Side-chain variants of a minibinder against an alphaproteobacterial single-stranded DNA-binding protein

A tyrosine at the very end of the target chain marked the binding site on this single-stranded DNA-binding protein from Alphaproteobacteria. The rest of the site lay mostly on strands, which offered valine, leucine and alanine alongside polar and charged side chains.

Target sequence: MNNVNLVGRIAKDPELRTAGRTDITTIIVATDRPKLDKEGKTYKDPQTGFTAKEVEFHKVTTFNGLAEAIANNRKKGDLVAVEGRLHYTKWQDNGVDRYGCEIIADRVEFY

Starting binder, 78 residues: SNRMILVYYLKILYKEVKKTGNKRLTRMTKRIIKKGTNFKVDDVIMLLILAIQNLRSPIIHKLIKIMKKIIKKIIKSA

Computed backbone of the complex, before any changes:
Amino acid sequence: MNNVNLVGRIAKDPELRTAGRTDITTIIVATDRPKLDKEGKTYKDPQTGFTAKEVEFHKVTTFNGLAEAIANNRKKGDLVAVEGRLHYTKWQDNGVDRYGCEIIADRVEFY
Amino acid sequence: SNRMILVYYLKILYKEVKKTGNKRLTRMTKRIIKKGTNFKVDDVIMLLILAIQNLRSPIIHKLIKIMKKIIKKIIKSA
């Protein structure tokens, strides 16, 4: 089983492109979680005064009708829920191995 | 408040999820309820997604539809 669920906010305006007859929209979804100290408790970031957080940016790829709906109707800051799968890629760049990870979305729900 | 209404529905959802025997979703629901109105909306959304994906109960699915509407009201008023 390969199933990923994310709830987070769109970090950049969606970008629509076409590859052959396929519409493709890529979004970056930001998720955060509170950082924990050695005792497993949340703490305040002394620089900001807010709860210290770990933020991660997830590349989410959507296709066809879903891709068009996102690109036409969604923007940075929107709260979304994504259901999809992990997809890993490997390629060569000037003789150097490069690795990528993205989420291929089956469903995206907007809030 | 819409947050108090959502806590009310979370408590109903907890009882229905507990009947299914799904221990993970039971614990997730209980953890959110312990936050009272200080719950994180993202955590509730994740709970509802996982419940739809893993539970077949028509009652649970009806509750989730109601709760999604309340969540959208909370977000609009933020």

Every structure and every effect on binding described here was computed rather than measured.

In the starting design, binder helix 3 laid D42, I45, M46 and I49 against the target's strands, while its Q53 hydrogen-bonded to target N5 and E83. From helix 4, I71, K72 and I75 gathered around that tyrosine, target Y111. Binder K68 and K40 formed salt bridges with target E109 and D32, respectively. Each trial made one mutation in the best binder so far, called the template, and was judged against it.

In trial 1, applying I49V to the binder made predicted binding go up. Isoleucine had rested on target A81, whereas valine, one carbon smaller, only grazed A81 and N5. The smaller side chain may have let the helix settle more comfortably, although the contacts alone did not explain the gain. V49 was carried forward.

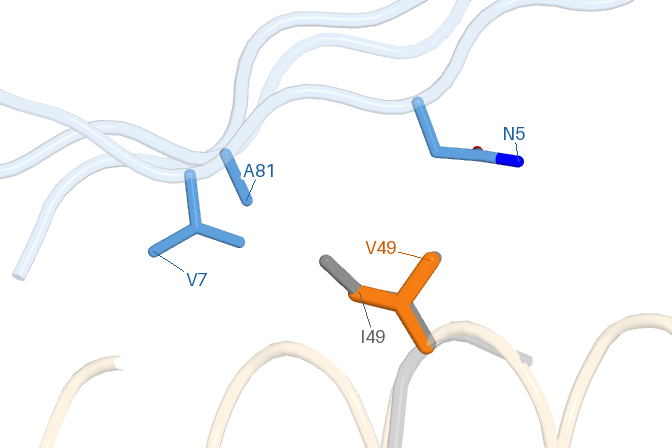
I49V near target N5, V7 and A81, with the old side chain gray, the new one orange and target residues blue. Only one of the repeated predictions is pictured each time, with dashes for its possible hydrogen bonds; the text goes by what most predictions agree on, which may be fewer bonds.

Trial 2 placed I45W on the binder, and predicted binding fell far below the template's. Isoleucine had sat against target V7, L79 and Y111, but the tryptophan variant could not be placed reliably. Its double ring was probably too large for this hydrophobic patch.

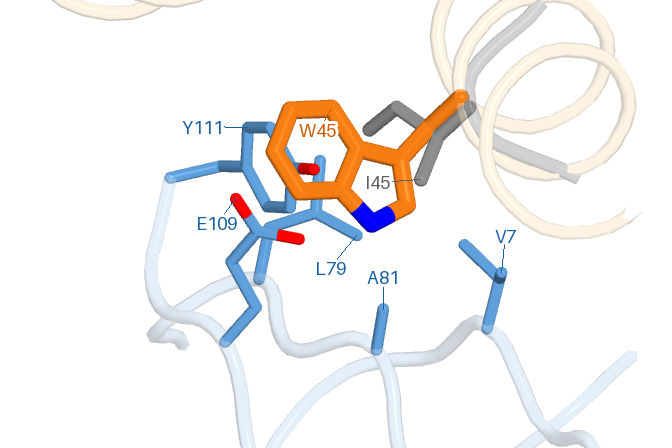
I45W laid onto the earlier design's pose, with target V7, L79, A81, E109 and Y111.

For the M46L variant in trial 3, the computed verdict was an impaired binder. Methionine had stretched across target N5, L6 and V7, while leucine reached only V7. Although also hydrophobic, the shorter, branched side chain seemed less able to follow the strand.

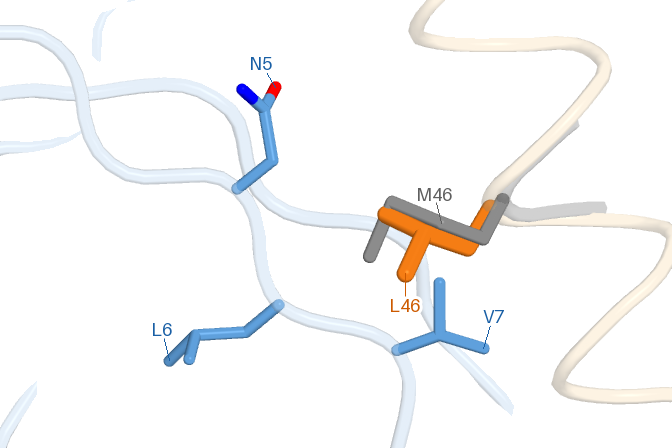
M46L with target N5, L6 and V7.

In trial 4, the predicted effect of M46K was strongly unfavorable for binding. Methionine's packing along target N5, L6 and V7 gave way to an uncertain binding mode. Lysine is similarly long and flexible, so the likely cost was burying its charge against the strand.

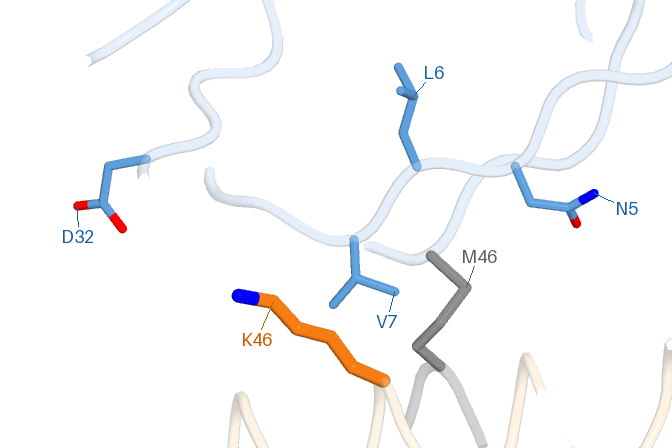
M46K with target N5, L6, V7 and D32.

In trial 5, K68N greatly reduced predicted binding. The helix 4 lysine had both lain against target E109 and formed a salt bridge with it, whereas asparagine merely brushed target Y111. A short, neutral amide presumably supplied neither the reach nor the charge that suited the glutamate.

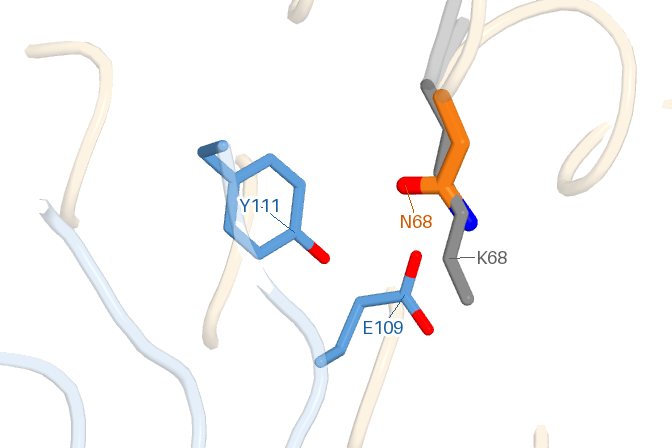
K68N with target E109 and Y111.

When I71M was applied in trial 6, modelled binding went down. Isoleucine had leaned on target Y111, but methionine made no lasting contact with the target. The stiffer, branched side chain may have offered the ring a steadier surface.

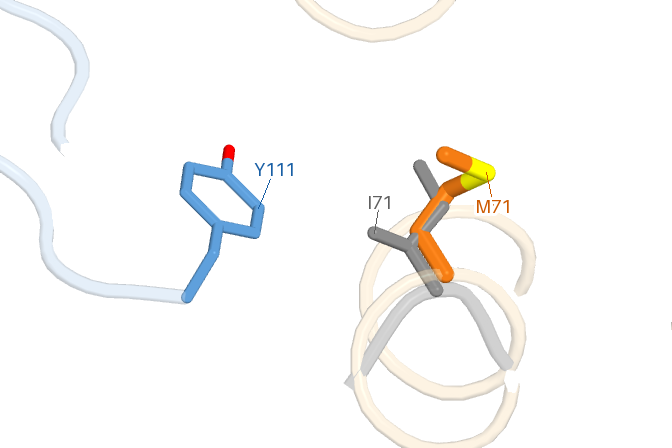
I71M beside target Y111.

Trial 7 put Q53Y on the binder, leaving predicted binding far down against the template. Glutamine had hydrogen-bonded to target N5 and E83, and with tyrosine no dependable complex emerged. A rigid ring probably could not place its hydroxyl where the amide had been.

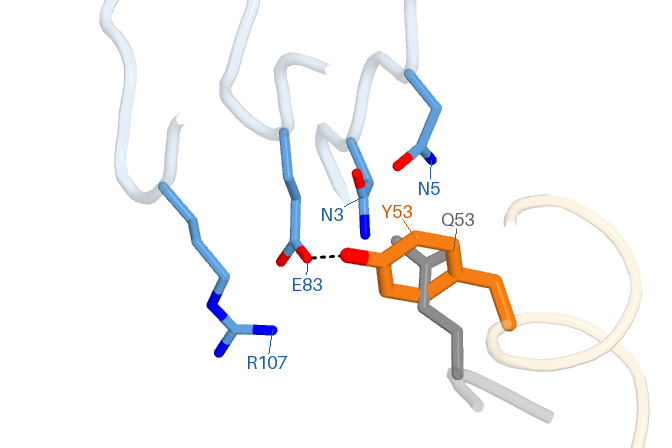
Q53Y with target N3, N5, E83 and R107.

The Q53H variant of trial 8 was predicted to be a severely impaired binder. Its position on the target was unresolved. Histidine can donate and accept hydrogen bonds, so the result suggested that engaging target N5 and E83 depended on glutamine's reach and geometry as well as its polarity.

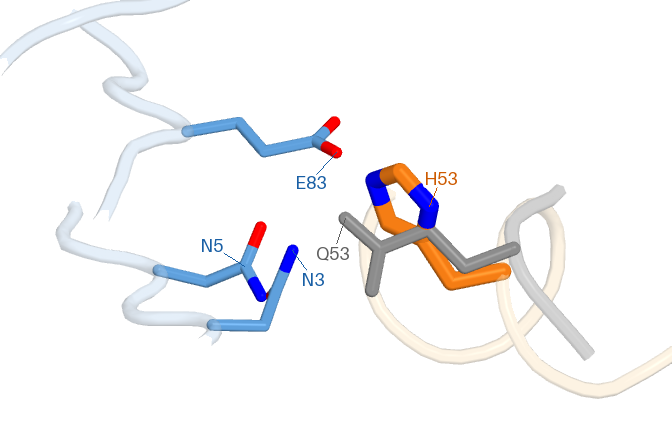
Q53H with target N3, N5 and E83.

In trial 9, D42Y had a highly unfavorable effect on computed binding. Aspartate had lain against target V7, and the tyrosine variant found no convincing orientation. An aromatic ring can suit a valine neighbor, but here there may have been room only for a short side chain.

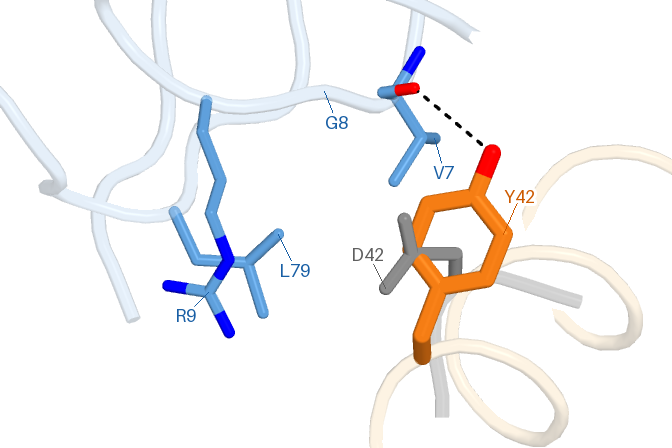
D42Y with target V7, G8, R9 and L79.

In trial 10, I52R greatly boosted predicted binding. Isoleucine at this helix 3 position had made no persistent target contact. Arginine formed a salt bridge with target E83 and lay along target R107, despite their like charges. Elsewhere, binder V49 gained packing against E83, while binder K68 lost its packing on target E109 but kept the salt bridge. The new ion pair and added surface apparently outweighed any repulsion, and the design with V49 and R52 became the template.

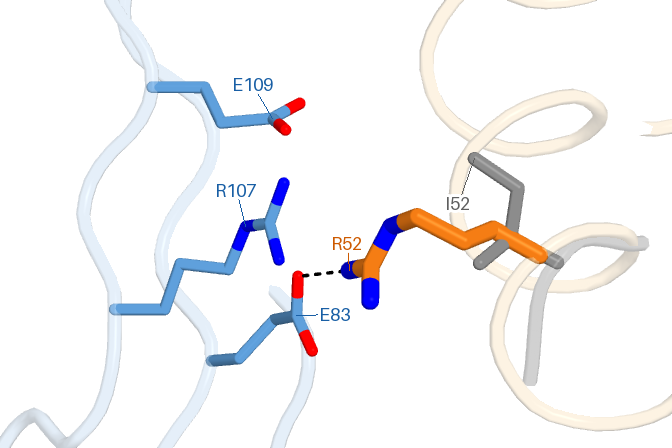
I52R with target E83, R107 and E109.

With L50S applied to this new template in trial 11, predicted binding dropped. Leucine had only skimmed target N5, and serine held no stable contact, so the interface explained little of the loss. Serine favors helices less than leucine does and may have loosened helix 3.

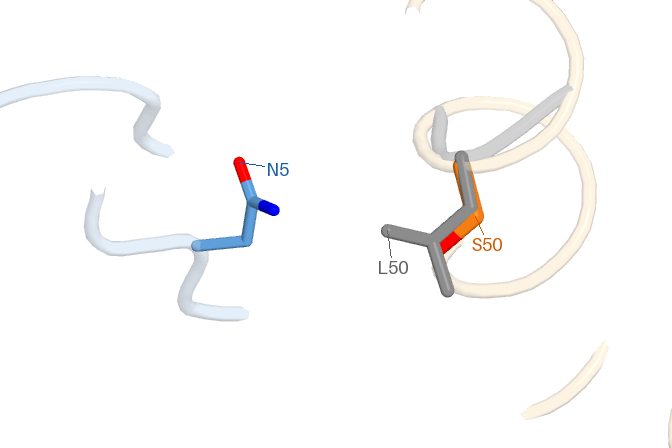
L50S beside target N5.

Trial 12 placed I45W on the binder that now carried R52, and expected binding was far below the template's. Isoleucine's fit against target V7, L79 and Y111 was again replaced by an uncertain arrangement. The added salt bridge did not appear to compensate for excess bulk here.

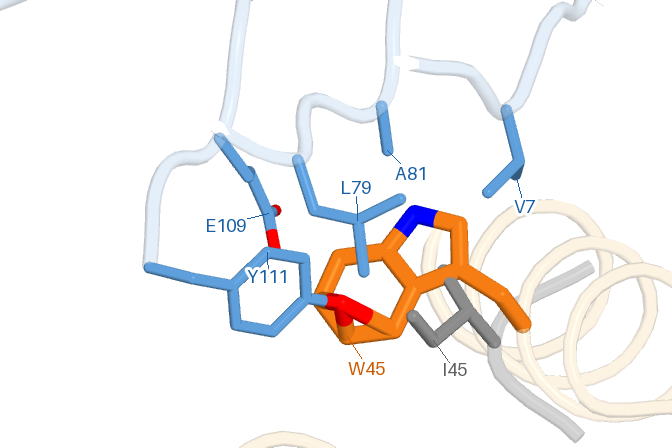
I45W with target V7, L79, A81, E109 and Y111.

For I75Y in trial 13, the predicted verdict was a weaker binder. The helix 4 isoleucine had touched target L79 and Y111. Tyrosine kept L79 and gained packing and a hydrogen bond with target R9, but left Y111. The new polar contact seemed to be worth less than the hydrophobic fit it replaced.

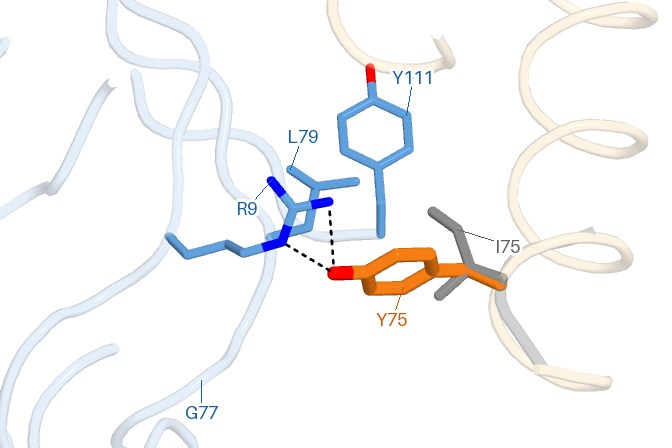
I75Y with target R9, G77, L79 and Y111.

In trial 14, the modelled effect of R52H was very unfavorable for binding. The salt bridge to target E83 disappeared, and histidine scarcely reached target R107. Binder V49 also came away from E83, while binder K68 regained packing on target E109. Histidine, shorter and mostly neutral, was probably unable to pair with either charge near position 52.

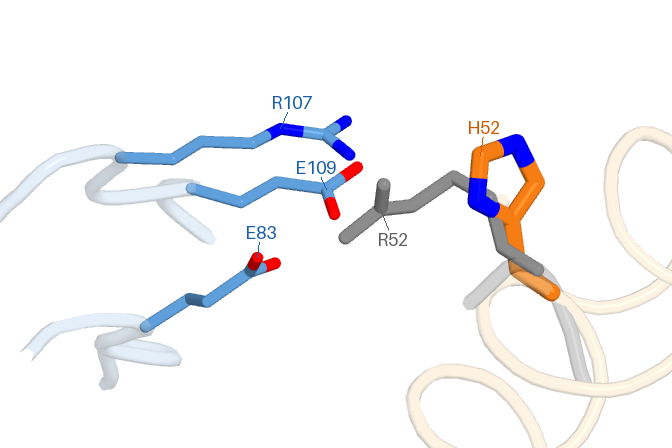
R52H with target E83, R107 and E109.

In trial 15, M46F reduced predicted binding. Phenylalanine retained methionine's contacts with target N5 and V7 but lost L6. Leucine had also lost L6, which suggested that a flexible, unbranched hydrophobic chain fitted this strand best.

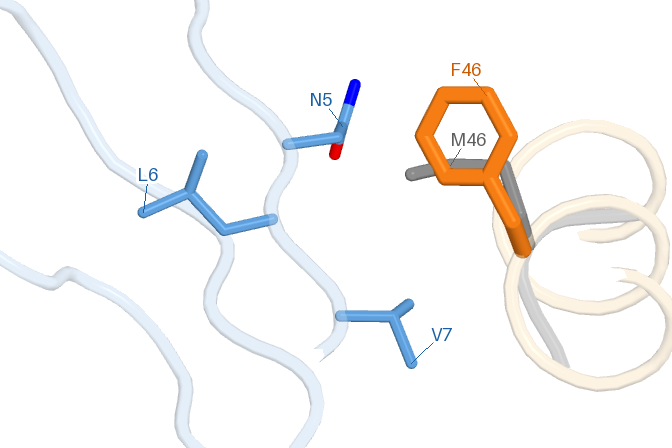
M46F with target N5, L6 and V7.

When R52E was applied in trial 16, computed binding declined. Glutamate exchanged arginine's salt bridge to target E83 for one to target R107, and sat near the like charge of target E109. Binder V49 again lost E83, and binder K68 again packed against E109. The loss was milder than with histidine, suggesting that this mixed-charge patch rewarded either ion pair but preferred arginine's.

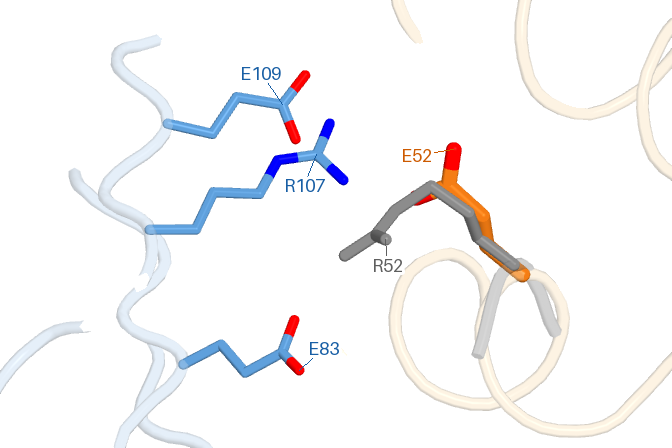
R52E with target E83, R107 and E109.

Trial 17 put Q53Y on the R52-bearing binder, and predicted binding fell steeply relative to the template. As before, no trustworthy complex was obtained. Even with binder R52 engaging target E83, glutamine's hydrogen bonds to target N5 and E83 appeared hard to replace with a bulky ring.

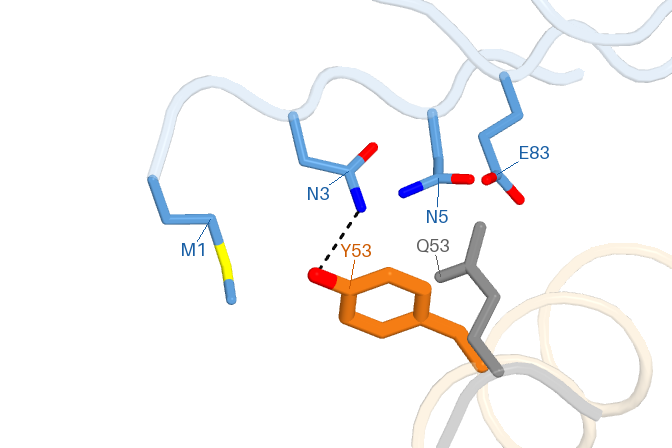
Q53Y with target M1, N3, N5 and E83.

The K68N variant of trial 18 was predicted to be an impaired binder. In this template, lysine had bridged to target E109 while lying near the positive target R107, and asparagine made only glancing contact with target E109 and Y111. The penalty was smaller than in trial 5, perhaps because binder R52 now helped to hold the charged patch.

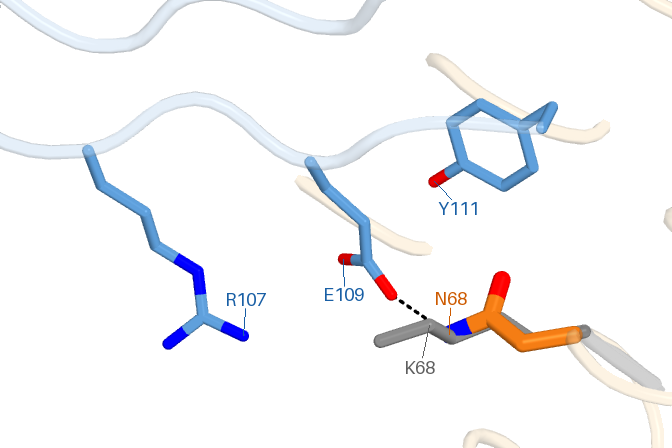
K68N with target R107, E109 and Y111.

In trial 19, the expected effect of I45K was sharply unfavorable for binding. Where isoleucine had nestled among target V7, L79 and Y111, lysine left the binder without a well-defined placement. Together with the tryptophan results, this implied that the patch was selective for both size and nonpolar character.

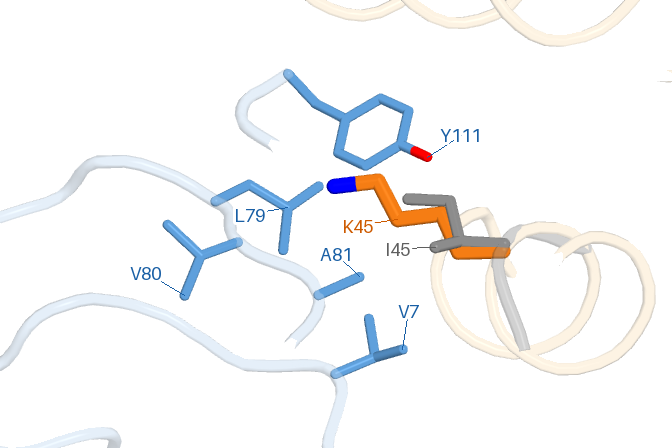
I45K laid onto the earlier design's pose, with target V7, L79, V80, A81 and Y111.

The best design overall was that of trial 10, carrying I49V and I52R. Its predicted binding ranked far above that of the start, and its interface was modelled with confidence.

Final binder: SNRMILVYYLKILYKEVKKTGNKRLTRMTKRIIKKGTNFKVDDVIMLLVLARQNLRSPIIHKLIKIMKKIIKKIIKSA

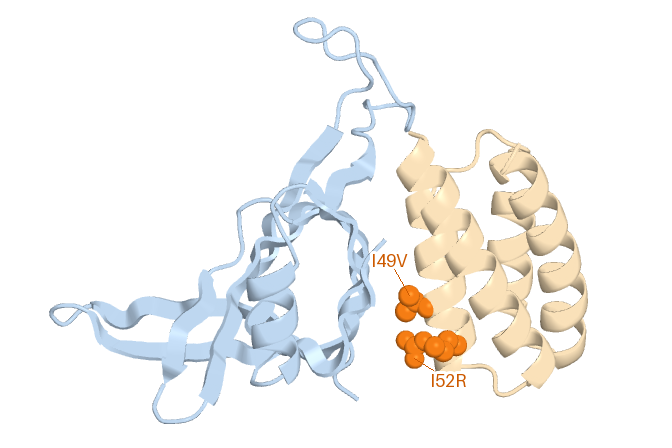
The whole final complex, with the target pale blue, the binder pale orange and the side chains that differ from the start as orange spheres.

The predictions favored a binder that covered the target's hydrophobic surface with closely fitting aliphatic side chains. This meant isoleucine at binder position 45 against target V7, L79 and Y111, methionine at 46 along target N5 to V7, and isoleucines at 71 and 75 against Y111, where the untested binder K72 also rested. Valine was preferred to isoleucine at binder position 49, aspartate to tyrosine at 42, and leucine to serine at 50.

On the polar side of the site, the predictions favored long side chains with matched partners: glutamine at binder position 53 for target N5 and E83, arginine at 52 for target E83, and lysine at 68 for target E109. The changes to avoid were aromatic rings at binder positions 42, 45, 46, 53 and 75, lysine at 45 or 46, and shorter replacements for R52 or K68. Even conservative exchanges, to leucine at 46 or methionine at 71, were predicted to weaken binding.